# Reading an antibody interface on a DUF3848 domain-containing protein

We begin with an antibody Fv, a heavy and a light variable domain, sitting against a mostly helical surface of a DUF3848 domain-containing protein from Oscillospiraceae. Every structure and binding outcome here is computed, and none is measured.

Here is the target: MLVKAEVVKKADELNRIAAKLLPLPEGLTQAEQLLYKSLCIVYREFRAGQIDKKQALDEKKELYRAYINGAYALDLWQTYGEYAKVFQKCQYEIHHDGCEVCKRLNDILCGMGRGKANETH

And here is the starting design: VH: QITLKESGPTLVKPTQTLTLTCTFSGFSLTSYLIGESWIRQPPGKALEWLASISSDGSKDYNPSLKSRLTVTKDTSKNQVVLTMTNMDPVDTATYYCARVEGFTISYWGQGTLVTVSS VL: DIQMTQSPSSLSTSVGDRVTITCRASQDIFFWVAWYQQKPGKAPKLLIYDLNNLESGVASRFSGSGSGTDFTFTISSLQPEDVATYFCQQGKELPYTFGQGTKLEIK

Predicted structure:
């Protein structure tokens, strides 16, 4: 499953630290740093009275959703990179019917949109 | 158009194994970030999530029923199969095949009532 | 497991009235709550996902709100076609769990 419990757990960890407005933790990925910094902005605005609790929660929800979608997009991109290597070999050589890598790559690409691969083909 | 349809026996005797098949159309079972689930509803009672299988083949089971459940996927046939062992009259329910997107159930099959009685 | 406690268990009200149904989670589930409509003999239909997002094709009179452990589903003006049972669901942790349902009727 692309959306893993580990991704949600990391977001909750960063949120807990951001709520205290602590310094940027070391060892974060770029996506994690962006989430952390953005959460800190929400907490600062809330503490300053610039946004109310409802608005703060709505903004946090959208930051979580963006981070989770980013983790999905990154994992899909890494998977695409591995399949593209094999796919290039298939195209360089005689491409055969039933190539599982080509089928897998096409299914991944069909699943990348909001769609929710539940749309018609 | 996305459709999901459950098929399998409607009457099962206690101790027998239930096998249900979900056939879907209008989307690929290998689509990313998406899974197929089995959910049941005993008459007049709350929905109970049973199992899921994700696009990458990973499987999740309700811990309370894990020893009795197996879920598999055949992408060439657009089918997901649930097996539930040692059926009991308390397992009488409508069984739904469903599609999960993210953390919510976006599409449901029509359901099939499975009655377990001696 | 996270328990979802839904109230009321049944509700009878008039066309045009505002309807409010609540769910309480046994632990903080942030925004991972969904609401479903189930008509007799039919499968559930998703109405609201991720706390307050309206599913595509769902009427705007349906809405969701809440935070932490307390969540509210609202029908702003009840219509005759809204007679159904409504369920909340948490999606934060497996197993996904559902409220017991609220049977909504028109008096």
């Amino acid at each position: 499953m692309l959306v893993k419990a580990e991704v949600v757990k990391k977001a909750d960890e960063l949120n807990r630290i951001a709520a205290k407005l602590l310094p940027l933790p070391e060892g974060l990925t770029q996506a994690e740093q962006l989430l952390y910094k953005s959460l800190c902005i929400v907490y600062r605005e809330f503490r300053a009275g610039q946004i109310d609790k409802k608005q703060a929660l709505d903004e946090k929800k959208e930051l979580y959703r963006a981070y989770i979608n980013g983790a999905y997009a990154l994992d899909l991109w890494q998977t695409y990179g591995e399949y593209a290597k094999v796919f290039q070999k298939c195209q360089y050589e005689i491409h055969h019917d039933g190539c599982e890598v080509c089928k897998r790559l096409n299914d991944i690409l069909c699943g990348m949109g909001r769609g929710k691969a539940n749309e018609t083909h | 158009q996305i459709t999901l349809k459950e098929s399998g026996p409607t009457l099962v005797k206690p101790t027998q194994t239930l096998t249900l098949t979900c056939t879907f159309s209008g989307f690929s079972l290998t689509s990313y970030l998406i899974g197929e689930s089995w959910i049941r509803q005993p008459p007049g009672k709350a929905l109970e999530w049973l199992a899921s299988i994700s696009s990458d083949g990973s499987k999740d089971y309700n811990p309370s029923l894990k020893s009795r459940l197996t879920v598999t996927k055949d992408t060439s046939k657009n089918q997901v199969v649930l097996t539930m062992t040692n059926m009991d009259p308390v397992d009488t329910a409508t069984y739904y095949c469903a599609r999960v997107e993210g953390f919510t159930i976006s599409y449901w099959g029509q359901g099939t009532l499975v009655t377990v009685s001696s | 497991d996270i328990q979802m406690t839904q109230s009321p268990s049944s509700l009878s009200t008039s066309v045009g009235d505002r309807v409010t149904i609540t769910c309480r989670a046994s632990q903080d589930i942030f925004f991972w709550v969904a609401w479903y409509q189930q008509k007799p003999g039919k499968a559930p239909k998703l109405l609201i996902y991720d706390l307050n997002n309206l599913e595509s094709g769902v009427a705007s009179r349906f809405s969701g709100s809440g935070s932490g452990t307390d969540f509210t589903f609202t029908i702003s003006s009840l219509q005759p076609e809204d007679v159904a049972t409504y369920f909340c669901q948490q999606g934060k942790e497996l197993p996904y769990t559902f409220g017991q349902g609220t049977k909504l009727e028109i008096k």

Numbering runs sequentially along each chain, without an antibody numbering scheme. I call the binder's residues heavy or light.

The light chain supplies much of the interface. In CDR-L1, light F30 lies against target K60, K61 and Y64, light F31 against target K61, Y64 and R65, and light W32 against target V8 and Y64. In CDR-L2, light D50 forms a salt bridge with target R65 and a backbone hydrogen bond to target K61, which also bonds with light N52 and N53. In CDR-L3, light K92 pairs with target D12.

Across the way, heavy Y32 rests on target Y72 and L76, heavy L33 on target V3 and Y72, heavy S54 on target M1, and heavy F103 on target V3.

Each step makes replacements in the best design so far, which I call the template, and is judged against it.

## 1. Heavy L33M + light F31I

Here is the call for heavy L33M + light F31I: predicted binding is far down. The variant has no reliable pose, so we can only reason from the old contacts. Heavy L33 gives up its branched shape beside target V3 and Y72, and light F31 loses the ring lying along target K61, Y64 and R65. Either loss could matter. The template stays.

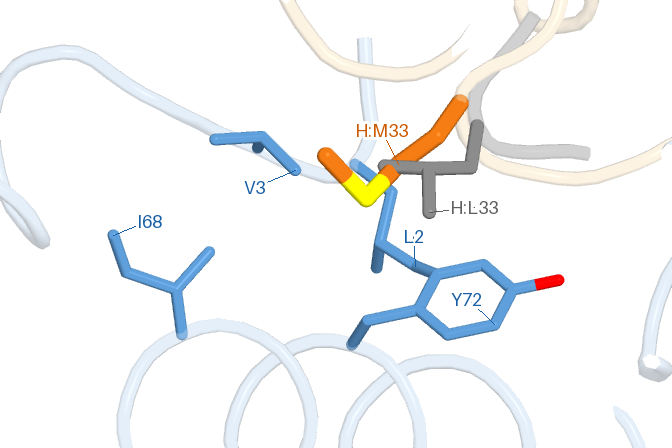
Heavy L33M, laid onto the template's pose near target L2, V3, I68 and Y72, with the old side chain gray, the new one orange and the target's residues blue. These views use one predicted model apiece and draw its polar contacts as dashes; the text follows the consensus of the predictions, so the two can differ.

## 2. Light E93Y

So here's the deal with the light E93Y variant: it is predicted to bind the target better. An acid in CDR-L3 becomes a neutral aromatic, and the pose moves. Yet neither side chain holds a steady contact with the target, so the contacts don't explain the gain. We carry light Y93 forward.

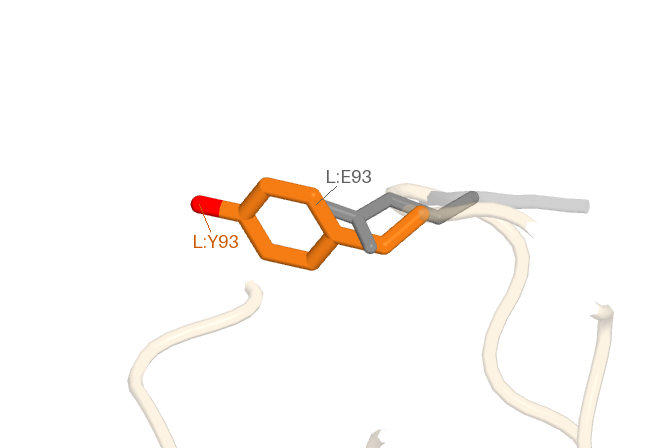
Light E93Y, with no target residue near enough to draw.

## 3. Light F30E

Light F30E likely makes this a far looser binder than the template. The phenylalanine lies against target K60, K61 and Y64, and with glutamate the antibody cannot be placed with confidence. You might expect an acid to suit those lysines. But lysine also has a long hydrocarbon stem, and my inference is that this patch prefers a ring's broad surface to a countercharge.

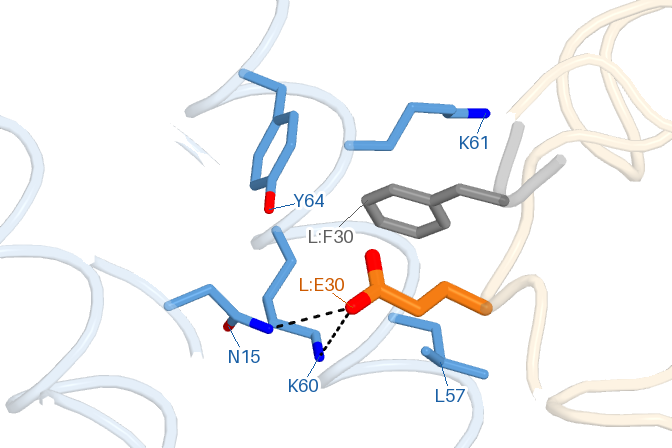
Light F30E among target N15, L57, K60, K61 and Y64.

## 4. Heavy S58F + light N52W

Now look at heavy S58F + light N52W. The predicted call: it greatly reduces binding. In the template, heavy S58 in CDR-H2 only grazes target M1, while light N52 hydrogen-bonds to target K61. With bulky rings at both positions, no dependable pose emerges. Losing that bond is a plausible cause, though we cannot separate the replacements.

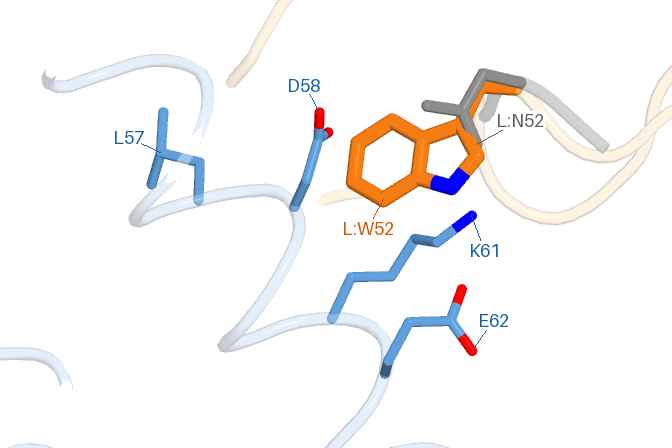
Light N52W, laid onto the template's pose beside target L57, D58, K61 and E62.

## 5. Heavy L33I + light D50W

Due to heavy L33I + light D50W, the modelled interaction is badly undermined, and the pose becomes uncertain. Heavy L33, against target Y72, changes only its branching. Light D50, which bonds to target K61 through the backbone, loses the charge that pairs with target R65. That looks like the harsher change, but neither is tested alone.

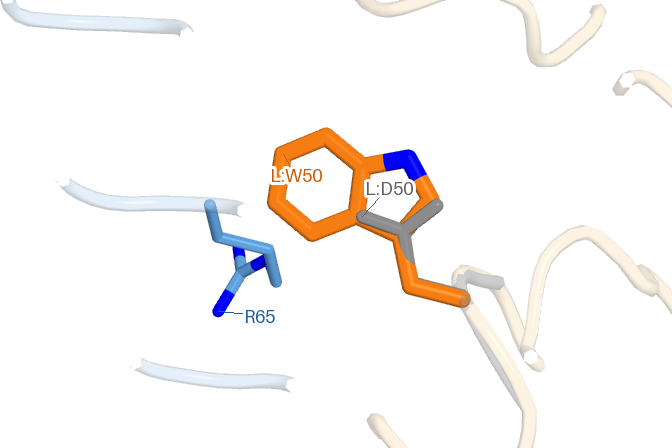
Light D50W, laid onto the template's pose next to target R65.

## 6. Heavy G57D + heavy G102R

Following heavy G57D + heavy G102R, this binder is expected to bind the target more tightly. In CDR-H3, heavy G102 merely brushes target L2 and V3. In a shifted pose, the arginine rests on target V3 and hydrogen-bonds to target N69, as suits a long side chain with a polar tip. Heavy position 57 has no lasting contact before or after. The contacts point toward arginine, but the result belongs to the pair, and both join the template.

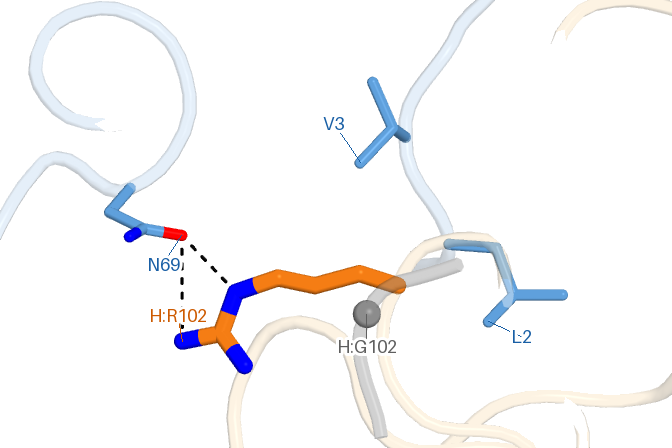
Heavy G102R with target L2, V3 and N69.

## 7. Heavy Y32W + light K92G

Here is the call for heavy Y32W + light K92G: computed binding is sharply down, with no trustworthy pose. Heavy Y32 by now only skims target M1, and tryptophan needs more room. Glycine at light 92 removes the salt bridge to target D12 and may loosen the loop. Either could contribute, and we keep neither.

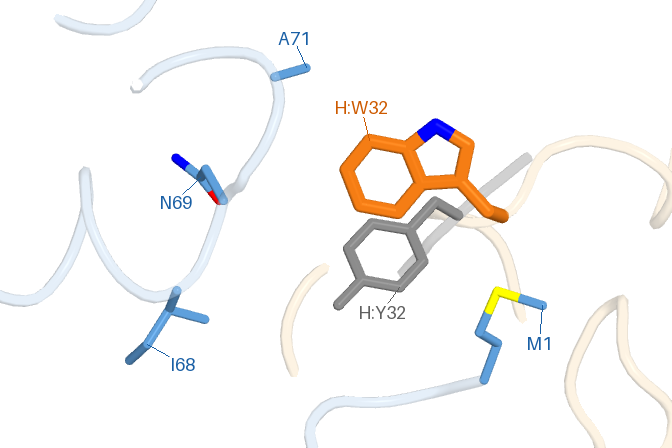
Heavy Y32W, laid onto the template's pose near target M1, I68, N69 and A71.

## 8. Light W32I + light N53W

So here's the deal with light W32I + light N53W: it is predicted to bind far worse. The broad ring against target V8 and Y64 gives way to a smaller side chain, while the small amide bonded to target K61 becomes a large ring. We may be opening a gap and crowding a polar site at once, but there is no convincing pose to check.

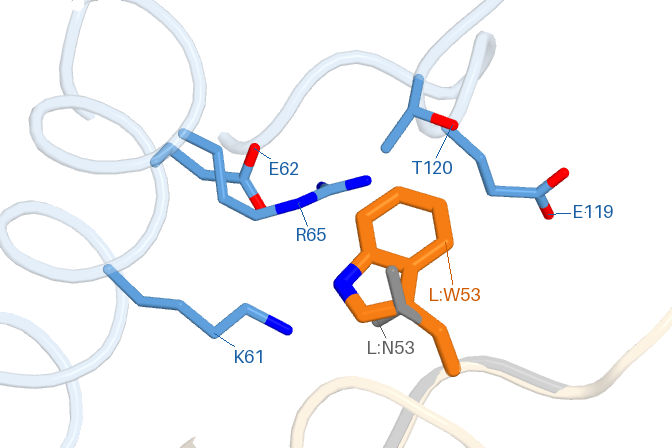
Light N53W, laid onto the template's pose near target K61, E62 and R65.

## 9. Heavy Y32F + heavy D56N

Heavy Y32F + heavy D56N likely makes this a tighter binder than the template. The pose shifts, and where heavy Y32 only skims target M1, heavy F32 settles against target Y72, A73 and L76. A ring without a hydroxyl plausibly suits that largely nonpolar patch. Heavy D56 rests on target M1, whereas the asparagine just brushes target M1 and G111.

The effects spread. Heavy F103 trades target V3 for K4 and Y72, and light W32 gains target I68. Heavy V100 leaves target L2, and heavy R102 loses its bond to target N69, so that bond appears dispensable. We cannot divide the credit, and both replacements go forward.

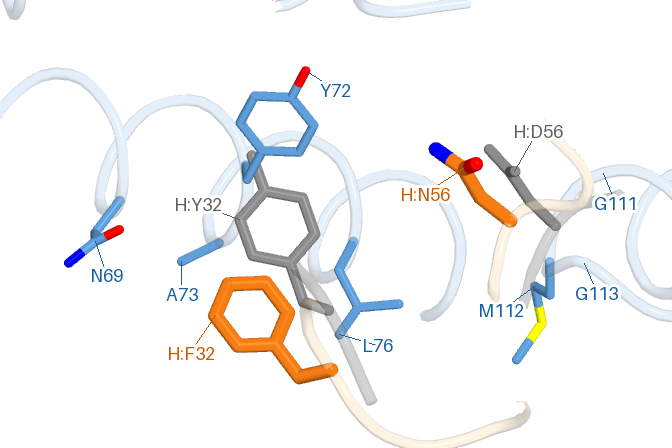
Heavy Y32F + heavy D56N near target Y72, A73, L76 and G111, with the old binder laid onto the new pose.

## 10. Heavy N56W + light Y93E

Now look at heavy N56W + light Y93E. The predicted call: it reduces binding. The tryptophan does make fuller contact, against target M1 and Y72. But in the current template light Y93 lies along target A5, V8 and K9, and glutamate holds none of that. Light K92 also slips off target V8. The light chain's losses seem to outweigh the added packing, and the template stays.

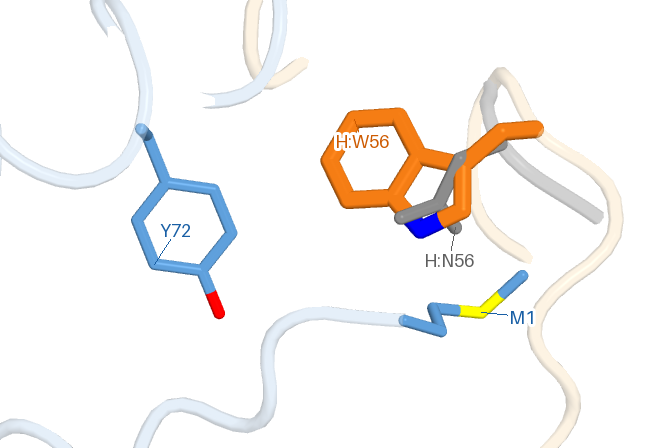
Heavy N56W with target M1 and Y72, the old binder laid onto the new pose.

## 11. Heavy F103Y + light Y93L

Due to heavy F103Y + light Y93L, the modelled interaction is severely undermined. Heavy F103 sits among target K4, I68 and Y72, but the tyrosine scarcely reaches target M1. Leucine at light 93 has no steady contact, the pose moves, and light G91 loses its backbone hydrogen bond to target K4. Both CDR3 loops lose ground, so this step cannot assign blame.

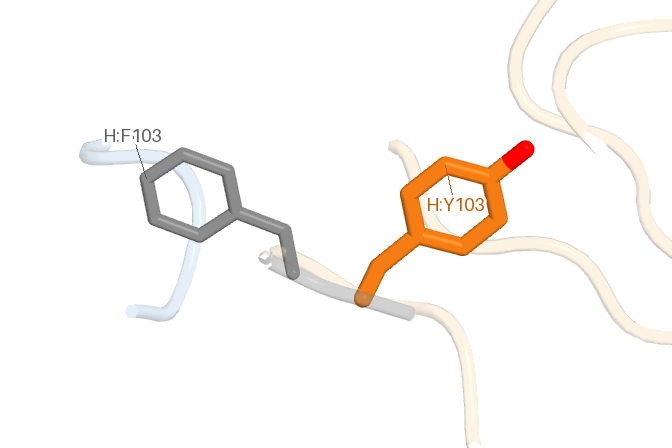
Heavy F103Y, with the old binder laid onto the new pose and no target residue near enough to draw.

## 12. Heavy D57N + light F31H

Following heavy D57N + light F31H, we expect this binder to bind much less tightly, and it has no well-defined pose. Heavy D57 has no steady contact to lose, so suspicion falls on light F31, against target K61, Y64 and R65. Histidine keeps a ring, but perhaps one too small and polar for this surface.

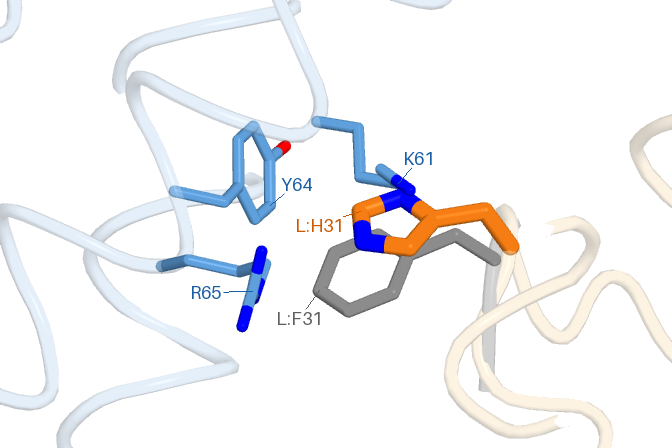
Light F31H, laid onto the template's pose against target K61, Y64 and R65.

## 13. Heavy F103Y + light F31M

Here is the call for heavy F103Y + light F31M: predicted binding is far down. Light M31 keeps target K61 but loses Y64 and R65. Heavy Y103 meets target V3 and I68 and hydrogen-bonds to target N69, leaving K4 and Y72.

In the altered pose, light F30 and L51 gain target L57. However, light G91 loses target K4, light Y93 loses target A5 and V8, and heavy R102 approaches target R65, positive against positive. New contacts, you see, need not make a better interface.

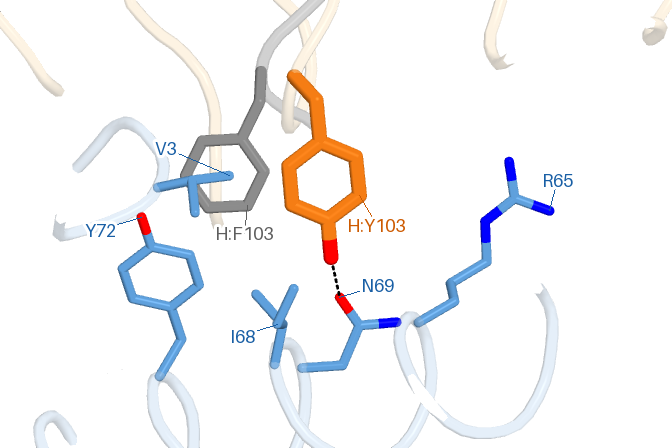
Heavy F103Y near target V3, R65, I68, N69 and Y72, with the old binder laid onto the new pose.

## 14. Heavy L33M + light N53M

So here's the deal with heavy L33M + light N53M: it is computed to bind far worse. Heavy M33 keeps target Y72 and adds N69, but light M53 only grazes target K61, without the amide's hydrogen bond. The pose slides, bringing heavy V100 onto target L2 and heavy F103 onto target V3, away from K4 and Y72. Light G91 also loses its bond to target K4. The extra packing apparently cannot repay these losses.

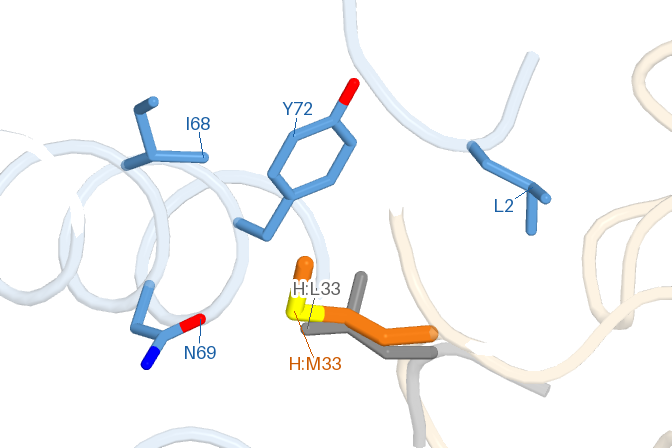
Heavy L33M near target L2, I68, N69 and Y72, with the old binder laid onto the new pose.

## 15. Light Y93L

Light Y93L likely makes this a far looser binder than the template. The tyrosine's contacts with target A5, V8 and K9 disappear, leucine finds no steady substitute, and the pose shifts. Here the replacement stands alone, and it could account for step 11 without heavy F103Y. Since glutamate also fails to hold this patch, I infer that tyrosine's reach and flat ring matter more than hydrophobicity alone.

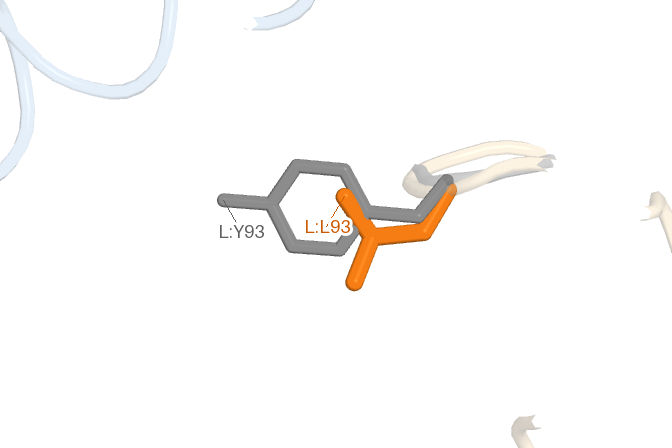
Light Y93L, with the old binder laid onto the new pose and no target residue near enough to draw.

## The resulting design and what the target wants

The best design comes from step 9 and is predicted to bind far better than the start, with a confidently modelled interface. It carries heavy Y32F + D56N + G57D + G102R and light E93Y.

Here is its sequence: VH: QITLKESGPTLVKPTQTLTLTCTFSGFSLTSFLIGESWIRQPPGKALEWLASISSNDSKDYNPSLKSRLTVTKDTSKNQVVLTMTNMDPVDTATYYCARVERFTISYWGQGTLVTVSS VL: DIQMTQSPSSLSTSVGDRVTITCRASQDIFFWVAWYQQKPGKAPKLLIYDLNNLESGVASRFSGSGSGTDFTFTISSLQPEDVATYFCQQGKYLPYTFGQGTKLEIK

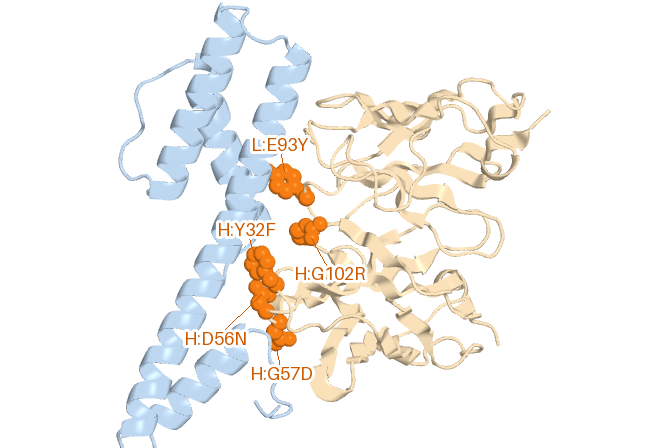
The whole final complex, with the target pale blue, the binder pale orange and the side chains that differ from the start as orange spheres.

So what do the predictions favor? First, aromatic rings along the helices: light F30, F31 and W32 around target Y64, light Y93 along target A5, V8 and K9, and heavy F32 and F103, with heavy L33, around target Y72. The evidence is cleanest at light 30 and 93, where replacements are made alone.

They also favor keeping the polar partners: light D50 for target R65, light K92 for target D12, small amides at light 52 and 53 for target K61, and a pose that preserves the backbone hydrogen bond between light G91 and target K4. This advice rests mainly on paired replacements, so hold it more loosely.

And they argue against swapping the light chain's rings for aliphatic, acidic or smaller polar side chains, or putting bulky hydrophobic residues where CDR-L2 makes its polar contacts.